Antibody Fv variants against Clostridiaceae thioredoxin

The target was thioredoxin from Clostridiaceae: MIPNIYDTDFMKEVLNEEKLVLVDFSAIWCGPCKMVAPILEEIAYENDNVKIVKMDVDVSPFISRKYRINSIPNIKFFKNGRVVDEIIGFVPKRQIEEVINRNLEQYIDEEF

The starting Fv, with its heavy chain (HC) and light chain (LC) each numbered sequentially, was: VH: EVTLKESGPALVKPTQTLTLTCTFSGFSLSNAGLGFGWIRQPPGKALEWLANIRSSGFKNYNPSLKNRLTISKDTSKNQVVLTMTNMDPVDTATYYCARVPEWYFDVWGQGTMVTVSS VL: DIQMTQSPSSLSASVGDRVTITCLASEDIYGYLAWYQQKPGKAPKLLIYAADKLESGVPSRFSGSGSGTDYTLTISSLQPEDFATYYCQQGFNMGSTFGGGTKVEIK

In silico complex, binder last:
């Protein structure tokens, strides 16, 4: 299960995390957000190399404003405390996996 | 008792900016997703959604009117404000504000008629 | 943009009749459908939300059904006070689209 986190959790759960973190920005009234949720649950189950968390833009407005979340669903990708990528809107699972893999592959390229 | 009341000018000239205020009372803002919307209805025509704003400040606009609309709130005054630029006679309508618990409009104001003419 | 096509645009019926009004969405709205009643000179009133959930205080003769793109409002036994215009509204894609309305007239 992907945990819901709040403004007060963001430093610990996202910025201080060593893994690539996907932050799913959503709201209870967002129909497409509910379609993205099961896809992210599948990815979280299948992929130990990422951490996935959810944030409600209405419950946690401070982080949402800080990262200028103006449209949802919005998946922000964090690595080493910084945004490295973003997906806005509903996309199929394969597209999310491609963005994950690109941001994991960056470390591998540095070894050569 | 939950109430919403629209206020603003009854007459606006073409090209002017319309400002409407919705004053609300009788309910708690404990649900951060609770919001307010604006909907208009030209005489004898269907309802048209304009914009929503949530207690959190999150906003959504009708994409066909997005460049003309601004929605804001002043929680200290229990008010939601809609601004619509470059008014035209086709914008003549009754303007409603409504409460948005999630995505549907459960409580409506009585509406205010706005006429746009020279 | 999700378009809502409401039919019929008007109908006439007698007190006691069963009345059915339909809304067709241009794409799946996953039950994010509400119905409103509006009497002349008055604001709309919410009847049904989430396709089939009756708002508090609304008479049980009103019911909603449907899924996907096809949704229906039913009045099981039309009463004189049900003479009004009815609107559907989708709320799926973070915006709202209303149907064109159905005017119900008592014969």
């Amino acid at each position: 299960m992907i945990p819901n986190i709040y403004d007060t959790d963001f430093m610990k759960e996202v910025l201080n995390e060593e893994k690539l973190v996907l932050v799913d920005f959503s709201a209870i009234w967002c129909g497409p957000c509910k379609m993205v949720a099961p896809i992210l649950e599948e990815i979280a189950y299948e992929n130990d190399n990422v951490k996935i968390v959810k944030m409600d833009v209405d419950v946690s407005p401070f982080i949402s404003r800080k990262y200028r979340i103006n449209s949802i669903p919005n998946i922000k990708f964090f690595k080493n405390g910084r945004v490295v990528d973003e997906i806005i809107g509903f996309v199929p699972k394969r597209q999310i996996e491609e963005v994950i893999n690109r941001n994991l592959e960056q470390y591998i390229d540095e070894e050569f | 008792e939950v109430t919403l009341k629209e206020s603003g000018p009854a007459l606006v000239k073409p090209t002017q900016t319309l400002t409407l205020t919705c004053t609300f009372s009788g309910f708690s803002l404990s649900n951060a997703g609770l919001g307010f919307g604006w909907i208009r209805q030209p005489p004898g025509k269907a309802l048209e959604w304009l914009a929503n704003i949530r207690s959190s400040g999150f906003k959504n606009y009708n994409p066909s009117l997005k460049n003309r609309l601004t929605i804001s709130k002043d929680t200290s005054k229990n008010q939601v404000v809609l601004t619509m630029t470059n008014m035209d006679p086709v914008d003549t309508a009754t303007y409603y504000c409504a409460r948005v618990p999630e995505w549907y409009f459960d409580v409506w104001g009585q509406g205010t008629m706005v006429t746009v003419s020279s | 943009d999700i378009q809502m096509t409401q039919s019929p645009s008007s109908l006439s019926a007698s007190v006691g009749d069963r009345v059915t009004i339909t809304c067709l969405a241009s794409e799946d709205i996953y039950g994010y459908l509400a119905w409103y009643q509006q009497k002349p000179g008055k604001a709309p009133k919410l009847l049904i939300y989430a396709a089939d959930k009756l708002e508090s205080g609304v008479p049980s003769r009103f019911s909603g059904s449907g899924s996907g793109t096809d949704y229906t409002l039913t009045i099981s036994s039309l009463q004189p006070e049900d003479f009004a215009t009815y609107y559907c509204q989708q709320g799926f894609n973070m915006g709202s689209t209303f149907g064109g309305g159905t005017k119900v007239e008592i014969k």

Every structure and every effect on binding described here came from computation rather than from an experiment.

1. HC Arg54Lys, in CDR-H2, was predicted to bind far more weakly than the starting design, which remained the reference. The arginine had rested against target Trp29, whereas with lysine the complex could not be modelled reliably. Both side chains are positive, so charge alone seemed insufficient. Arginine's flat guanidinium group may suit the tryptophan ring in a way that lysine's small amine cannot.

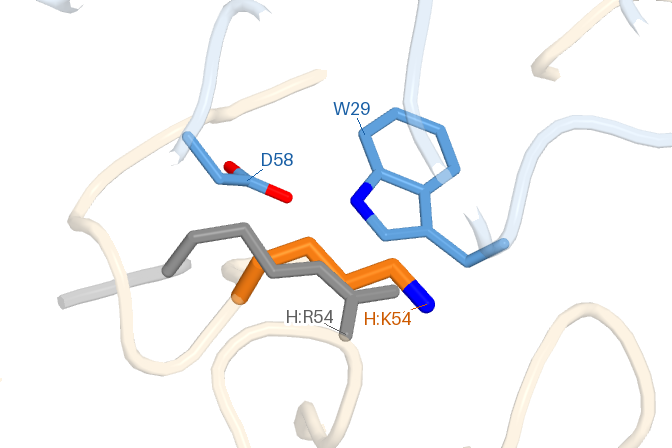
HC Arg54Lys beside target Trp29 and Asp58, with the old side chain in gray, the new one in orange and the target's residues in blue. Here and below, any dashes link polar atoms that lie close in one sampled model; the description keeps to bonds found in a majority of the models.

2. LC Met94Gly, in CDR-L3, gave a variant predicted to bind far more tightly, and it became the reference. The methionine had contacted target Trp29, Cys30 and Ile72. Glycine only grazed Trp29, but the neighbouring LC Asn93 now lay against target Pro32. The methionine may have been crowding the site, or glycine's flexible backbone may have let the loop settle more comfortably.

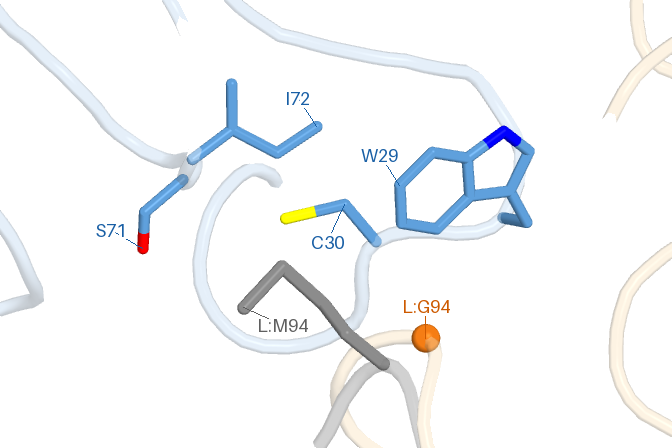
LC Met94Gly with target Trp29, Cys30, Ser71 and Ile72.

3. With HC Arg54Val, the Fv was predicted to bind far more weakly, and the change was dropped. In the current reference, the arginine reached both Trp29 and Asp58 of the target. The valine variant yielded no dependable binding arrangement, so its contacts could not be read. A short, branched, neutral side chain probably could not replace a long, positive one beside an aromatic ring and an acid.

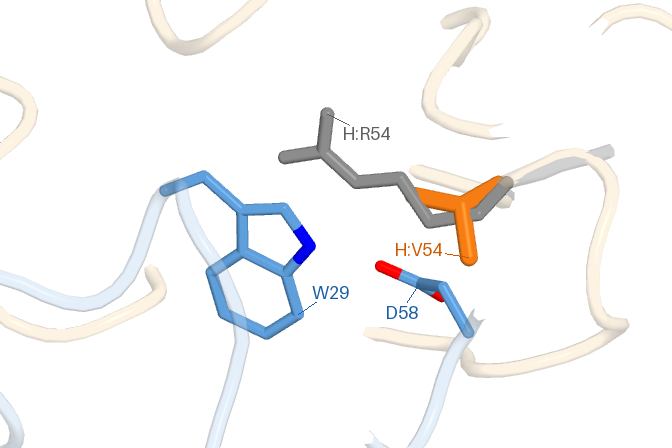
HC Arg54Val, laid onto the earlier design's pose, with target Trp29 and Asp58.

4. HC Ala32Pro, in CDR-H1, was predicted to bind more tightly and was carried forward. Alanine had touched only target Asp58, while proline kept that contact and added target Val59. The proline ring offered a compact nonpolar surface suited to valine, and its restricted backbone may also have steadied the loop.

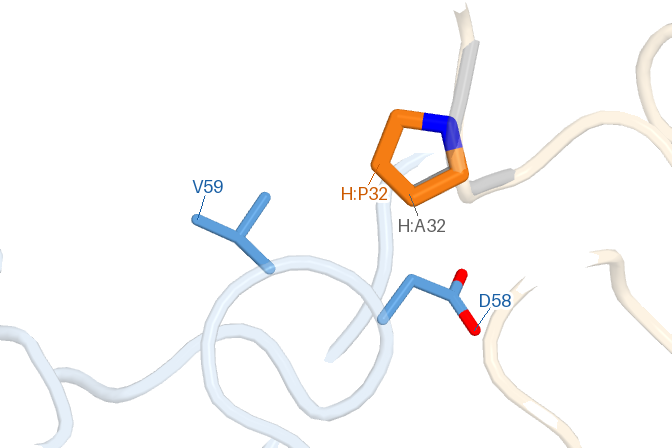
HC Ala32Pro with target Asp58 and Val59.

5. At the next CDR-H1 position, HC Gly33Ser was predicted to bind more tightly, making this variant the reference. Glycine had made only marginal contact with target Trp29 and Asp58. Serine sat against target Ile28 and Asp58 and formed a hydrogen bond to the aspartate. A small hydroxyl-bearing residue is a natural partner for a carboxylate, and this pairing, with the added packing, probably accounted for the gain.

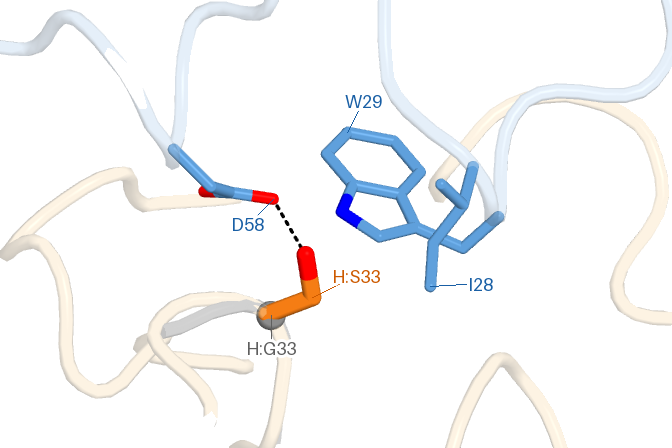
HC Gly33Ser with target Ile28, Trp29 and Asp58.

6. The HC Pro32Leu variant was predicted to bind more weakly, so proline stayed. Leucine retained the contact with target Asp58 but, despite its greater size, lost the one with Val59. Since neither alanine nor leucine engaged that valine, the benefit of proline appeared to come from its shape or backbone constraint more than from nonpolar bulk.

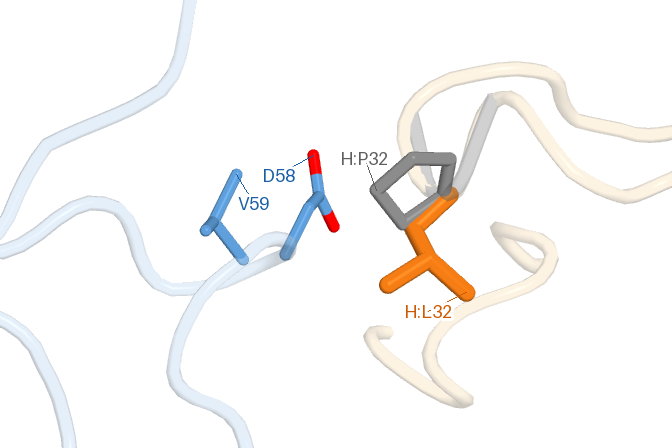
HC Pro32Leu with target Asp58 and Val59.

7. HC Glu102Val, in CDR-H3, left predicted binding essentially unchanged and was not adopted. The glutamate had only brushed target Trp29, and valine made fuller contact with the ring. Elsewhere, LC Tyr32 lost its hydrogen bond to target Lys34. The gain and the loss may have cancelled, or neither may have mattered much.

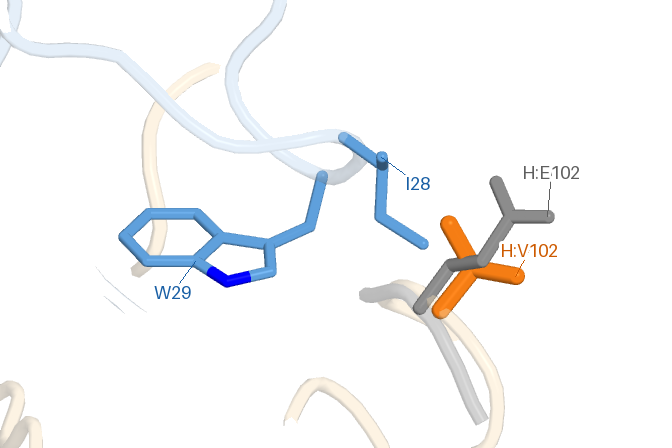
HC Glu102Val with target Ile28 and Trp29.

8. An Fv carrying HC Ser33Leu was predicted to bind far more weakly, and the reference kept its serine. Leucine still met target Ile28 but gave up both the packing and the hydrogen bond with target Asp58. HC Pro32 also lost contact with that aspartate, and a new salt bridge to it from HC Arg54 did not compensate. The larger, nonpolar side chain probably pushed CDR-H1 away from an acid to which it could offer no hydrogen bond.

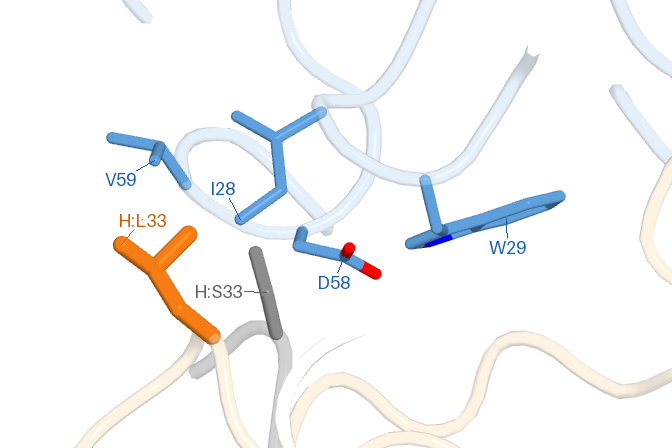
HC Ser33Leu with target Ile28, Trp29, Asp58 and Val59.

9. LC Tyr30Trp, in CDR-L1, was predicted to bind about as tightly as the reference, which stayed in place. Tyrosine and tryptophan each leaned on target Met35. Aromatic rings generally pair well with methionine, but the larger ring found no additional partner, which may explain why it brought no advantage.

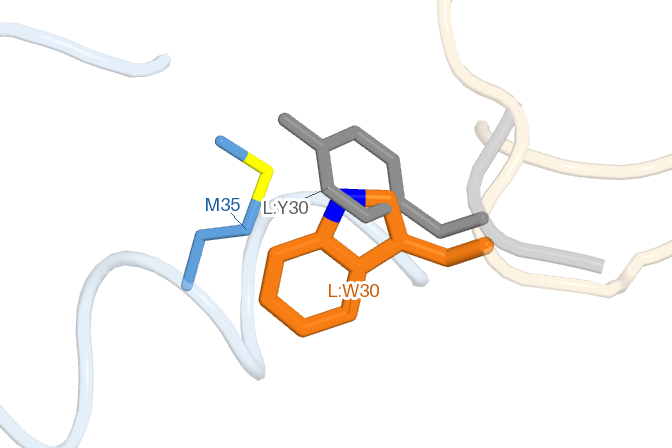
LC Tyr30Trp with target Met35.

10. At the same position, LC Tyr30Ile made no appreciable difference to predicted binding, and tyrosine was retained. Isoleucine contacted target Gly31 in place of Met35. This suggested that neither an aromatic ring nor this particular contact with the methionine was essential.

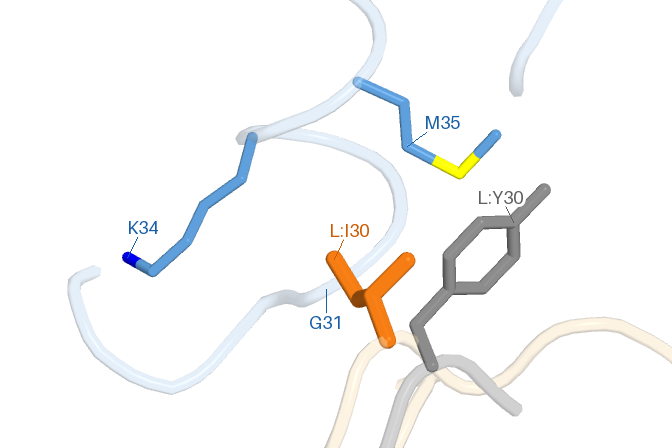
LC Tyr30Ile with target Gly31, Lys34 and Met35.

11. HC Arg54Tyr was predicted to bind far more weakly and was set aside. Where arginine had spanned target Trp29 and Asp58, tyrosine gave no trustworthy model of the complex. Taken with lysine and valine, this implied that positive charge, a nonpolar surface and a flat ring were each inadequate alone. The site seemed to need arginine's combination of reach, planarity and charge.

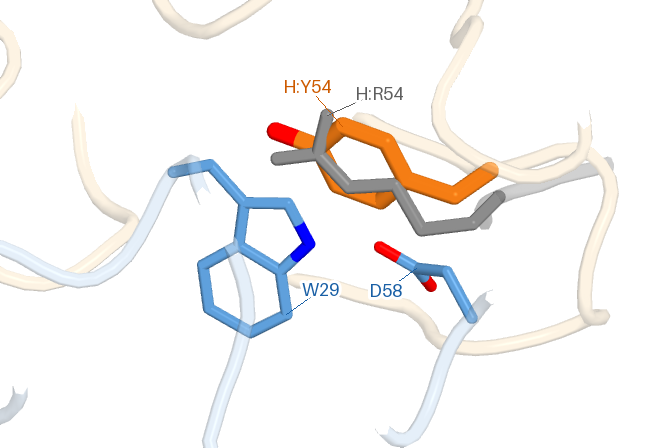
HC Arg54Tyr with target Trp29 and Asp58.

12. After the CDR-H3 change HC Trp103Met, the Fv was predicted to bind more weakly, so the reference stood. Methionine made closer contact with target Trp29 than the binder's tryptophan had, while LC Asn93 lost its contact with target Pro32. These contacts did not clearly explain the result. The bulky tryptophan may have helped support the surrounding antibody loops.

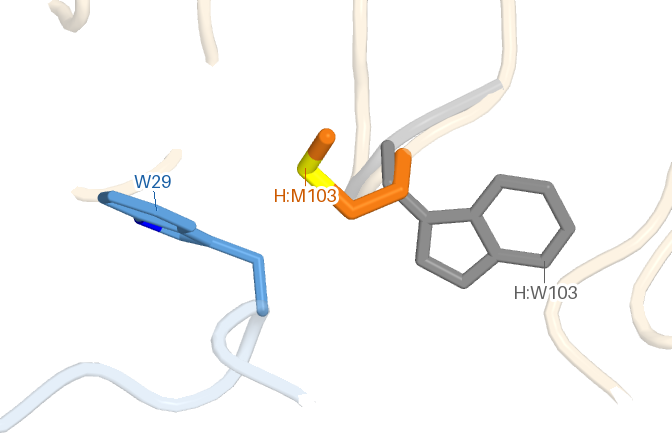
HC Trp103Met with target Trp29.

13. HC Phe58Met, in CDR-H2, produced a variant predicted to bind far more weakly, and phenylalanine was kept. Methionine touched the same target residues as the ring had: Trp29, Val57, Ile69, Asn70 and Ile72. However, target Asp58 lost both its hydrogen bond from HC Ser33 and its contact with HC Arg54, while HC Glu102 gained a contact with target Ile28. The rigid ring probably filled this largely nonpolar patch better than a flexible chain could, and may have held the nearby heavy-chain residues in position against Asp58.

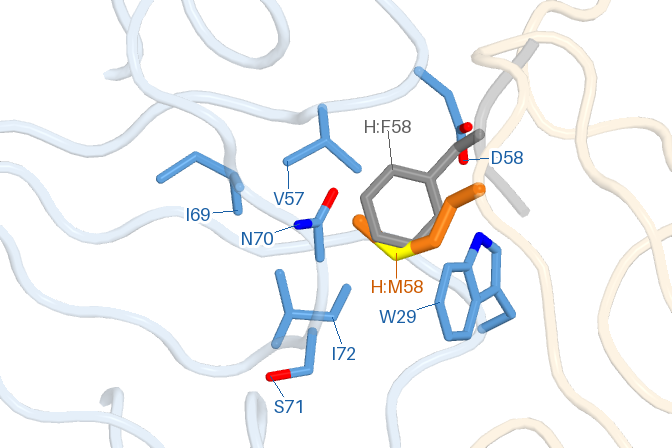
HC Phe58Met with target Trp29, Val57, Asp58, Ile69, Asn70, Ser71 and Ile72.

14. For LC Asn93Asp, in CDR-L3, predicted binding was about level with the reference, and the change was not taken up. Asparagine had lain against target Pro32, which the similarly sized but charged aspartate scarcely reached. That contact therefore seemed to contribute little, making it an unlikely sole cause of either the gain in variant 2 or the loss in variant 12.

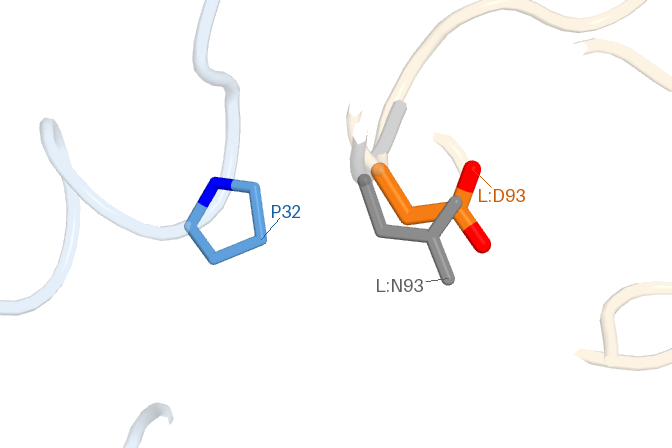
LC Asn93Asp with target Pro32.

15. LC Tyr30Met was predicted to bind much as the reference did and did not replace it. The new methionine preserved the contact with target Met35. With tyrosine, tryptophan, isoleucine and methionine all faring alike, this CDR-L1 position appeared to accept sizeable hydrophobic side chains of quite different shapes.

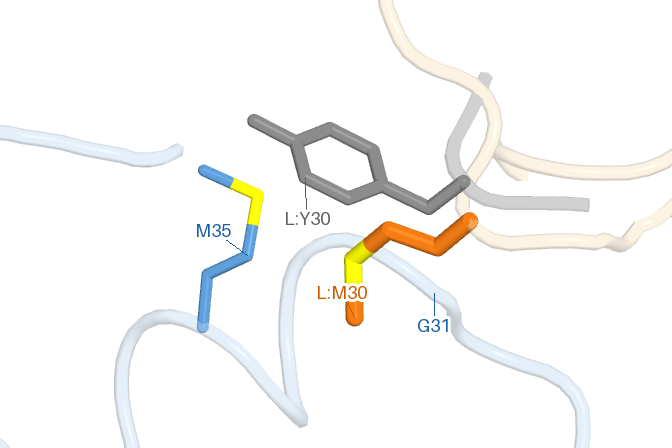
LC Tyr30Met with target Gly31 and Met35.

The best design overall was variant 5, which combined LC Met94Gly, HC Ala32Pro and HC Gly33Ser. It was predicted to bind far more tightly than the starting Fv, and its interface was modelled with confidence.

Its sequence was: VH: EVTLKESGPALVKPTQTLTLTCTFSGFSLSNPSLGFGWIRQPPGKALEWLANIRSSGFKNYNPSLKNRLTISKDTSKNQVVLTMTNMDPVDTATYYCARVPEWYFDVWGQGTMVTVSS VL: DIQMTQSPSSLSASVGDRVTITCLASEDIYGYLAWYQQKPGKAPKLLIYAADKLESGVPSRFSGSGSGTDYTLTISSLQPEDFATYYCQQGFNGGSTFGGGTKVEIK

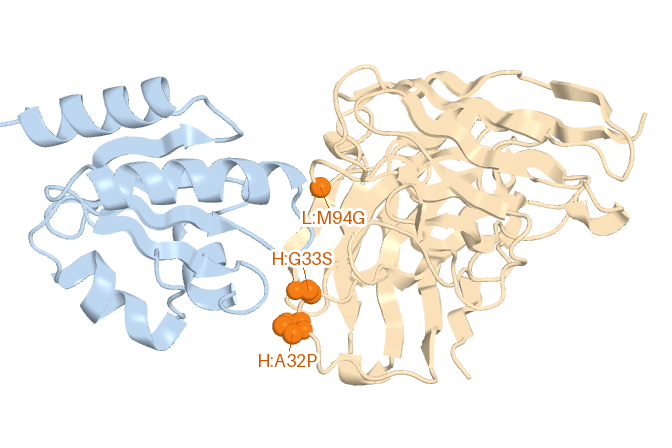
The whole final complex, with the target in pale blue, the binder in pale orange and the side chains that differ from the start as orange spheres.

Against this thioredoxin, the predictions favored a binder whose heavy chain fitted closely around target Trp29 and Asp58. In CDR-H2, that meant arginine at HC 54, touching both residues, and phenylalanine at HC 58, on the patch formed by target Trp29, Val57, Ile69, Asn70 and Ile72. In CDR-H1, it meant a compact, rigid proline at HC 32 against target Asp58 and Val59, and a small hydrogen-bonding serine at HC 33. HC Ser56 added hydrogen bonds to target Asp58 and Arg65, LC Tyr32 one to target Lys34, and LC Phe92 a backbone one to target Gly31, although these three positions were never varied.

On the light chain, the predictions strongly preferred glycine to methionine at LC 94, while LC 30 and LC 93 tolerated the changes tried, as did HC 102. They weighed against replacing HC Arg54, even with lysine, against putting leucine's bulk at HC 32 or HC 33, and against exchanging the rings of HC Phe58 or HC Trp103 for flexible methionine. Adding nonpolar contact with target Trp29 was not enough in itself, and the favored side chains were those that fitted the available space while preserving the contacts around target Asp58.